Scientist: The target is a fumarate lyase N-terminal domain-containing protein from Neisseriales: MSLENTATAPGLVTLFSQVTDDGSIALSSIRERANLELSSFAELASQQLKQLDISMPPAISLISTPACQLDLENNHPHAEEIRAWLQGNDNITRKFKEVEVLYEIVRAAESIGETFPESSTFHIGLTSAGPIAYFEDSHRA

The starting nanobody, numbered sequentially along its chain, is: QLQLVESGGGLVQAGGSMRLSCAASRNIEGVIIGWHRQAPGKQRELVAKILNSITNYADSVKGRFTISRDNTKNTVYLQMNSLKVEDTAVYYCAAVVLSNIDRYWGQGTQVTVSS

Modelled complex:
């Protein structure tokens, strides 16, 4: 019961929950869309990498850079070709960014007006077990 | 559209050398060119590929085969040294355009290594 979740200021959690429950279709639709776009990106990327004769494993970890470009984060036997692919294929870069934006929206909706990371890097890992996506935050030292 | 024409195949004794050529119908900047081979009853496998100066080789041919390109002739070469009977296959030139991932194949050239 709670509790002191009286309608006052402590209602940040309640207000957020109420918005997500009452607007659950909007947030759940965005989360579902983010997951679908992640899967779509991974399928496209894997198909293109296969056409380049680049296999997984090893996994391929992609990050966004500050200039809205993509880079390869991890060591890979085909790292130079992967970087050339990222630089030469605007479509893959655009789809990565579309996924990132959706995950940013979901993250913002799930955060109740909190912290401000000094910087945040979005990662997509392409693995034989499927894609993973996450933010890596830097709050400082 | 990109057309690829292989040449240079034929019969060679084990331990010998042979050079394959793949001529492209247009500029190959931003294009990965590679060689695949298919032995009778086997699946087609990558042998070597090149993008500008970046090369990659199958483990089975490292140290024996060298891929190179001449941009002025839009041609890629596969120098094959220390040939073995198991290198016998139809060798196909293949290209992939990085901007849209279109893949193109040549018609293939037979390489036969006799003991």
């Amino acid at each position: 019961m709670s509790l002191e979740n009286t309608a006052t200021a402590p209602g940040l959690v309640t207000l957020f929950s109420q918005v997500t429950d009452d607007g659950s279709i909007a947030l759940s639709s965005i989360r579902e869309r983010a997951n679908l776009e992640l899967s779509s990106f991974a399928e496209l990327a894997s198909q293109q990498l296969k056409q380049l004769d680049i296999s997984m494993p090893p996994a391929i970890s992609l990050i966004s850079t500050p200039a809205c470009q993509l880079d390869l984060e991890n060591n890979h036997p085909h790292a130079e070709e992967i970087r050339a692919w990222l630089q030469g294929n605007d479509n893959i870069t655009r789809k990565f960014k579309e996924v990132e934006v959706l995950y940013e929206i979901v993250r913002a909706a799930e955060s109740i007006g909190e912290t401000f990371p000094e910087s945040s890097t979005f990662h997509i890992g392409l693995t034989s077990a499927g894609p993973i996506a996450y933010f890596e935050d830097s709050h400082r030292a | 559209q990109l057309q690829l024409v292989e040449s240079g195949g034929g019969l060679v004794q084990a331990g010998g050398s042979m050079r394959l050529s793949c001529a492209a119908s247009r500029n190959i900047e931003g294009v990965i060119i590679g060689w695949h081979r298919q032995a009778p009853g086997k699946q087609r496998e990558l042998v070597a590929k090149i993008l500008n100066s970046i090369t990659n080789y199958a483990d089975s041919v490292k140290g024996r085969f060298t891929i190179s390109r001449d941009n002025t002739k839009n041609t890629v070469y596969l120098q094959m040294n220390s040939l073995k009977v198991e290198d016998t296959a139809v060798y196909y030139c293949a290209a992939v355009v990085l901007s849209n991932i279109d893949r193109y194949w040549g018609q293939g050239t037979q390489v036969t290594v006799s003991s």

Colleague: All structures and binding effects here come from computation rather than measurement.

Scientist: Hypothetically, would K49H make this binder worse or better at binding the target?

Colleague: Far worse, by prediction. In CDR2, K49 hydrogen-bonds to the backbone of target L52 and D53, and lies against target E81 in a salt bridge. With histidine, no reliable binding pose emerges. Being shorter and mostly uncharged, it probably cannot replace those links.

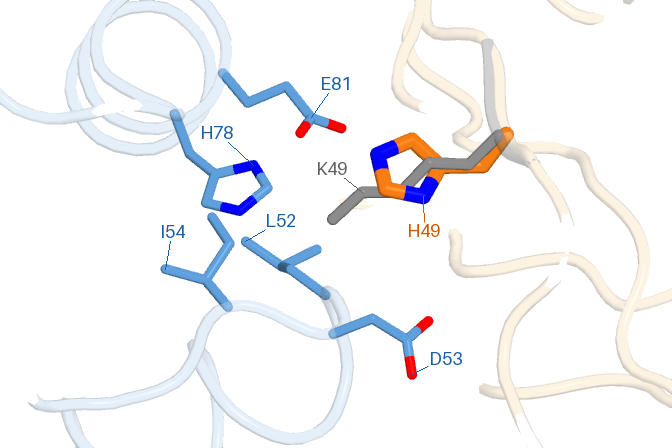
K49H laid onto the earlier pose near target L52, D53 and E81, with the old side chain gray, the new one orange and target residues blue. Each close-up shows one of several predicted models, with close polar atoms joined by dashes; the text counts only contacts that most of the models share.

Scientist: Does S99Y weaken or strengthen the association?

Colleague: It is predicted to weaken it greatly. S99 in CDR3 only grazes target G88 and N89, yet the tyrosine candidate cannot be placed with confidence. There may be no room for a large ring.

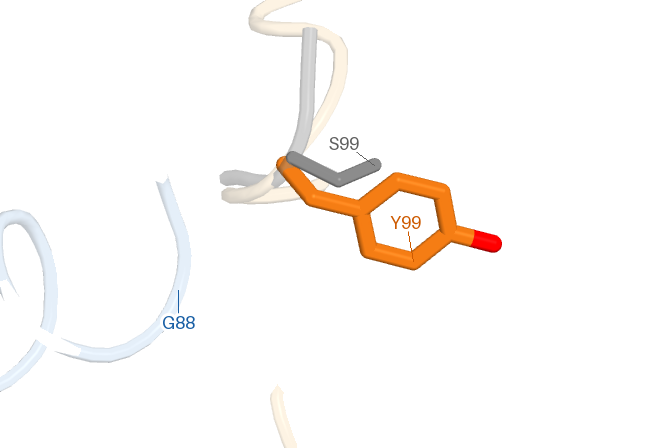
S99Y beside target G88.

Scientist: Does the V96T candidate hold on more tightly?

Colleague: Seemingly not; its predicted grip stays similar, so the starting design remains the reference. V96 in CDR3 rests against target L52, whereas threonine just brushes Q51 and L52. Binder L98 also loses its backbone hydrogen bond to target N89, and binder R103 its packing against Q51. Threonine's similar shape may explain why it is tolerated despite those losses.

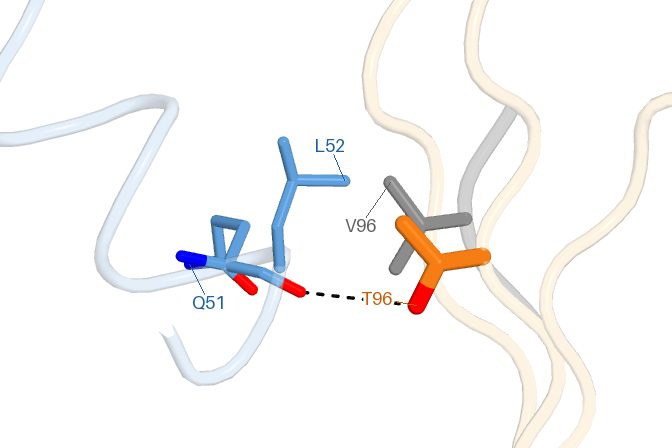
V96T with target Q51 and L52.

Scientist: Does N52R bind more tightly or more loosely than the reference?

Colleague: More tightly in the model, and it becomes the reference. N52 in CDR2 has no lasting target contact, and arginine only skims target A84, while binder R103 stops packing against target Q51. These contacts don't explain the gain.

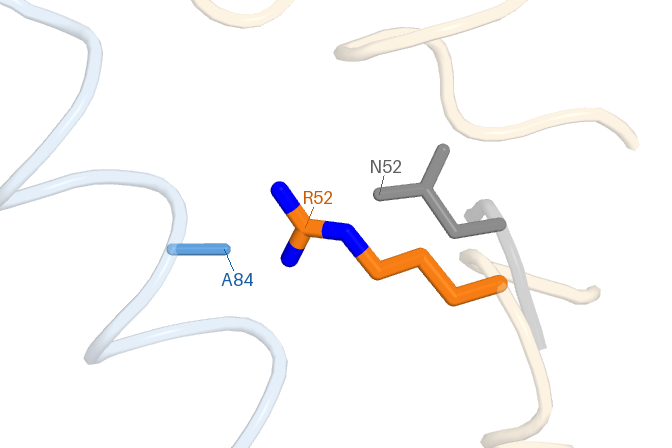
N52R near target A84.

Scientist: Would adding I101A make binding worse or better?

Colleague: Better, by prediction, so the reference now carries N52R+I101A. I101 in CDR3 lies against target Q48, Q51 and L52, and alanine keeps only Q48. But other binder residues gain packing: I32 against target L52, and V96 and R103 against target Q51. Trimming this side chain may let the surrounding surface settle closer.

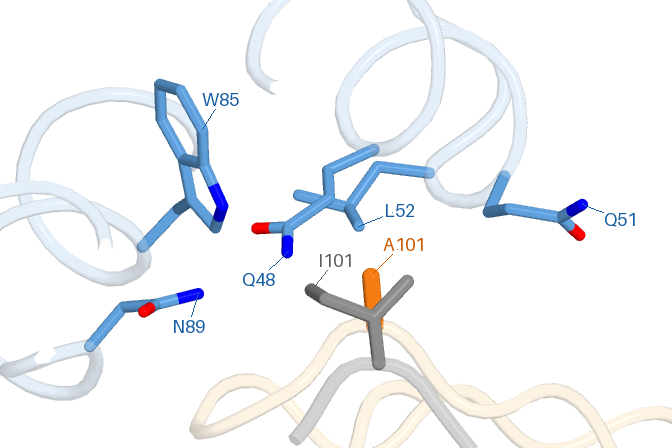
I101A among target Q48, Q51, L52, W85 and N89.

Scientist: Does I54R weaken or strengthen the association?

Colleague: It weakens the computed association sharply. Binder I54, in CDR2, sits against target E80. Arginine keeps that contact and adds a salt bridge, and binder I32 gains contact with target E81, but binder L98 loses its backbone hydrogen bond to target N89. The contacts don't account for so large a drop, though an exposed charge pair often fails to repay the cost of shedding water.

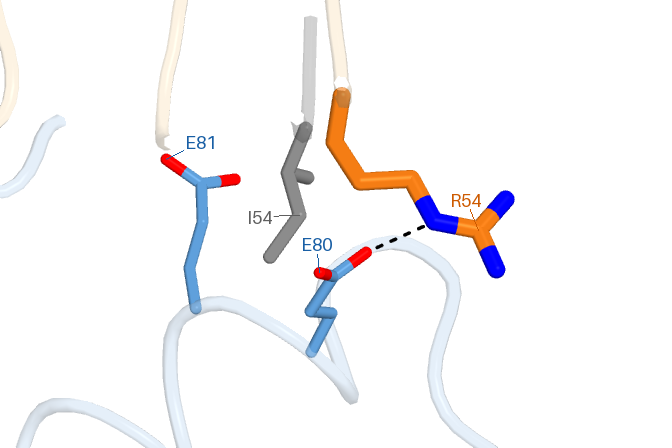
I54R beside target E80 and E81.

Scientist: Does A101Y give a firmer hold on the target?

Colleague: Seemingly not; the modelled grip loosens greatly. Where alanine meets only target Q48, tyrosine touches Q48, Q51, L52 and W85 and hydrogen-bonds to Q48 and N89. Meanwhile binder L46, V96 and L98 lose their packing against target D53, L52 and A84, respectively. The ring appears to win its contacts at the expense of the wider fit.

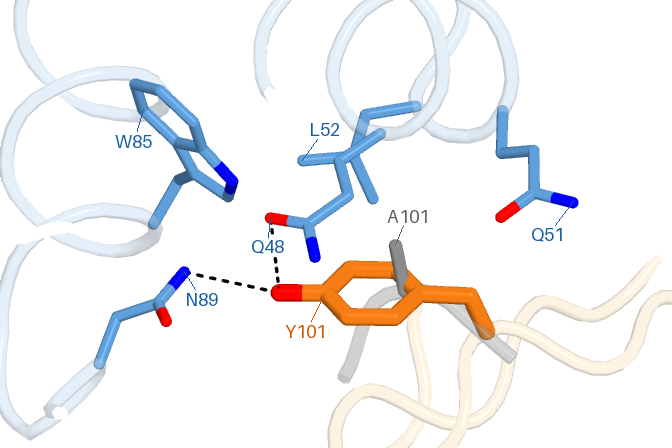
A101Y among target Q48, Q51, L52, W85 and N89.

Scientist: Is S99A a tighter or looser binder than the reference?

Colleague: Neither; it is expected to bind about as well, and serine stays. In this reference, binder residue 99 hydrogen-bonds to target N89 through its backbone, which alanine does too. The hydroxyl thus seems dispensable, consistent with size being tyrosine's problem at this position.

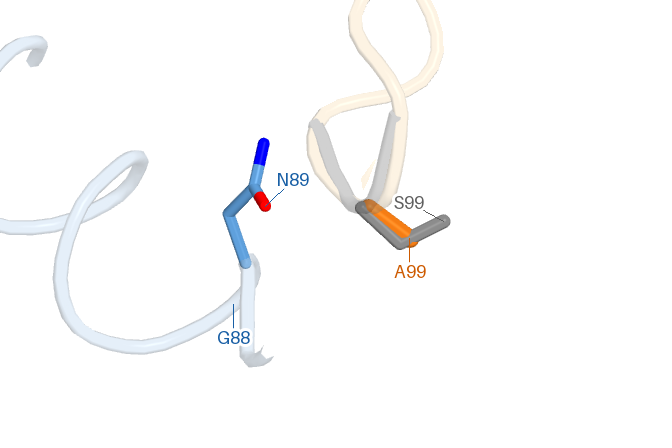
S99A with target G88 and N89.

Scientist: Hypothetically, would A101G make the binder worse or better?

Colleague: Far worse, by prediction. Alanine's packing against target Q48 gives way to faint contact with Q48 and Q51, although binder N100 gains a backbone hydrogen bond to Q48. Removing the methyl group probably sacrifices a useful contact and makes the loop more flexible.

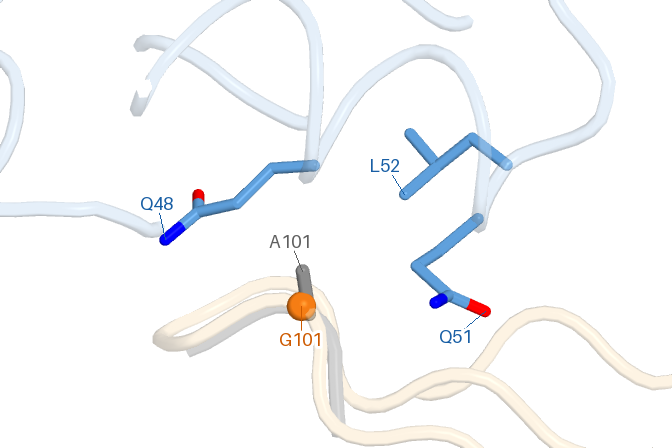
A101G near target Q48, Q51 and L52.

Scientist: Does A101L strengthen the association or weaken it?

Colleague: It weakens it greatly in the model. Leucine reaches beyond target Q48 to L52 and W85, and its backbone hydrogen-bonds to Q51. However, binder I32, V96 and L98 lose their packing against target L52, Q51 and W85, respectively. As with isoleucine and tyrosine, bulk here seems to displace other parts of the binder.

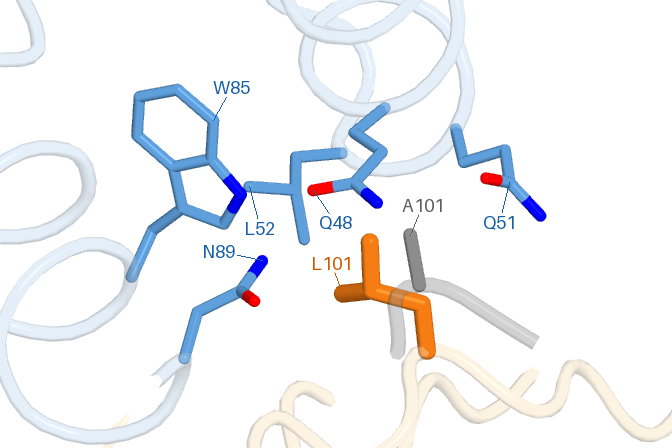
A101L among target Q48, Q51, L52, W85 and N89.

Scientist: Does the N56L candidate hold on more tightly?

Colleague: Seemingly not; its predicted grip loosens. N56 in CDR2 both touches target H78 and hydrogen-bonds to it. Leucine preserves the touch, but its side chain cannot make the bond, suggesting that the polar amide is useful here.

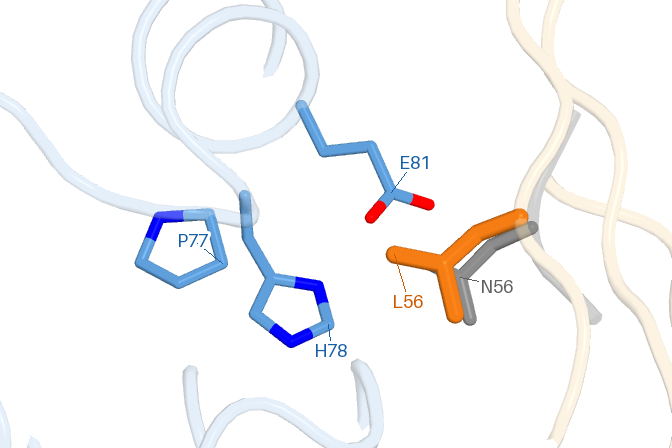
N56L with target P77, H78 and E81.

Scientist: Does S53D bind more tightly or more loosely than the reference?

Colleague: Neither; computed binding is about the same, and the mutation is not kept. Neither serine nor aspartate at this CDR2 position makes a persistent target contact, which may be why the added charge matters little.

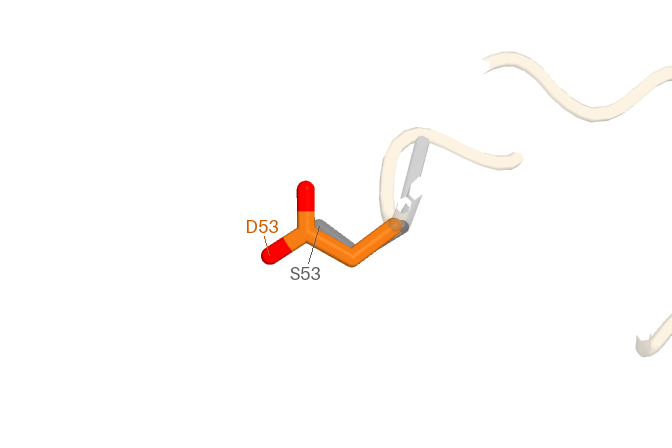
S53D on the binder, with no target residue close enough to be drawn.

Scientist: Would R103H make binding worse or better?

Colleague: Much worse, the predictions say. R103 in CDR3 lies along target Q51, hydrogen-bonds to its backbone and forms a salt bridge with target D53. The histidine candidate has no dependable pose. As at binder position 49, the likely cause is lost reach and positive charge.

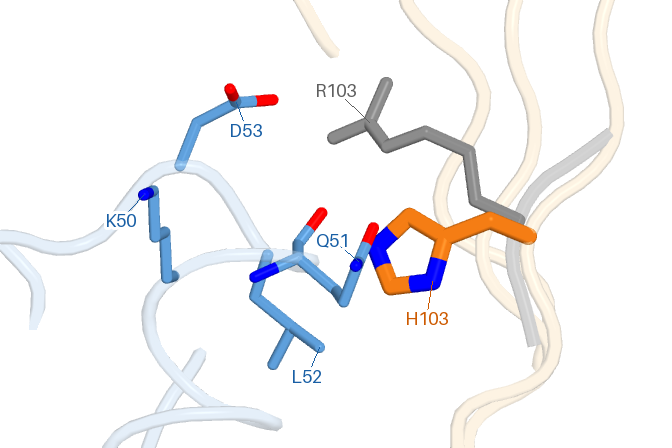
R103H laid onto the earlier pose, with target K50, Q51, L52 and D53.

Scientist: Does V97P weaken or strengthen the association?

Colleague: It strengthens the predicted association and joins N52R+I101A in the reference. Neither valine nor proline at this CDR3 position steadily touches the target, so contacts offer no explanation. Proline restricts the backbone and might hold neighbouring V96 and L98 in a shape suited to binding.

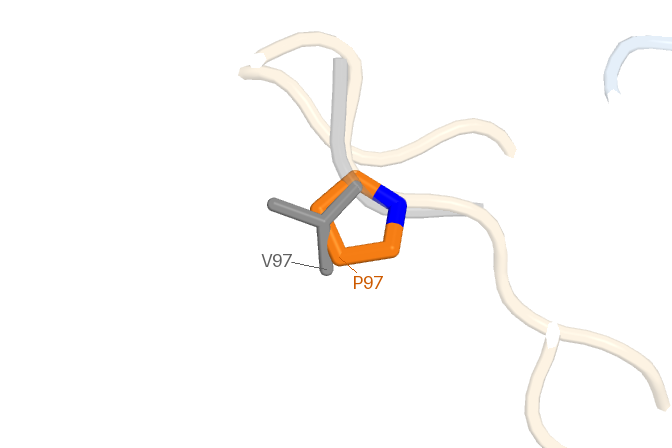
V97P, with no target residue near enough to show.

Scientist: Does L98D tighten the binder's hold?

Colleague: Seemingly not; the modelled grip loosens drastically. L98 in CDR3 nestles against target A84 and W85, with a backbone hydrogen bond to N89. Aspartate leaves no trustworthy pose, probably because it brings a charge to a nonpolar patch.

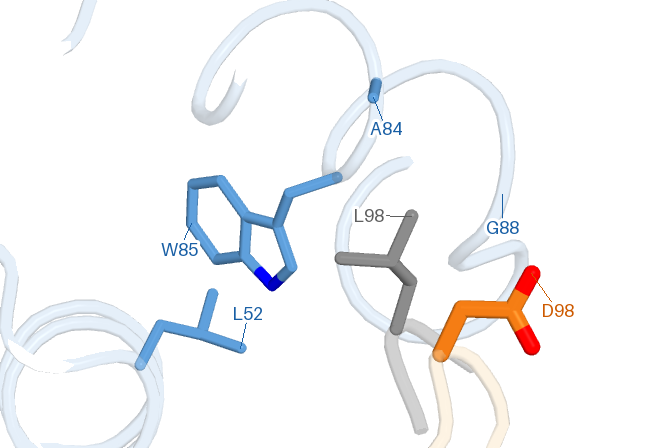
L98D laid onto the earlier pose, with target L52, A84, W85 and G88.

Scientist: Which design comes out best overall?

Colleague: N52R+I101A+V97P, which has a confidently modelled interface and is predicted to bind far better than the start: QLQLVESGGGLVQAGGSMRLSCAASRNIEGVIIGWHRQAPGKQRELVAKILRSITNYADSVKGRFTISRDNTKNTVYLQMNSLKVEDTAVYYCAAVPLSNADRYWGQGTQVTVSS

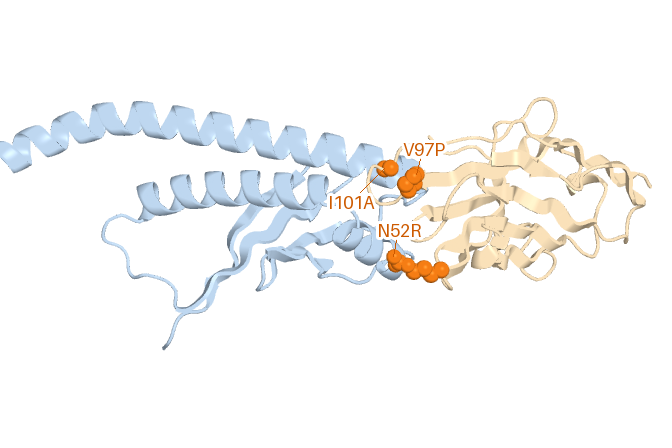
The whole final complex, with the target pale blue, the binder pale orange and the side chains of N52R+I101A+V97P as orange spheres.

Scientist: What does this target want from a binder?

Colleague: The predictions favor long, positive side chains at binder positions 49 and 103, pairing with target E81 and D53 and hydrogen-bonding to the target backbone from Q51 to D53. They also favor a hydrophobic residue at 98, against target A84 and W85. Around those, they prefer alanine at 101, a small residue at 99, proline at 97 and arginine at 52, though contacts explain neither of the last two. Asparagine does better than leucine at 56, even though its contact with target H78 is not evident in the final model.

They argue against histidine at binder 49 or 103, aspartate at 98, tyrosine at 99, arginine at 54, and either glycine or bulk at 101. Extra contacts at one residue can come with a poorer fit elsewhere, so each mutation is best judged across the whole interface.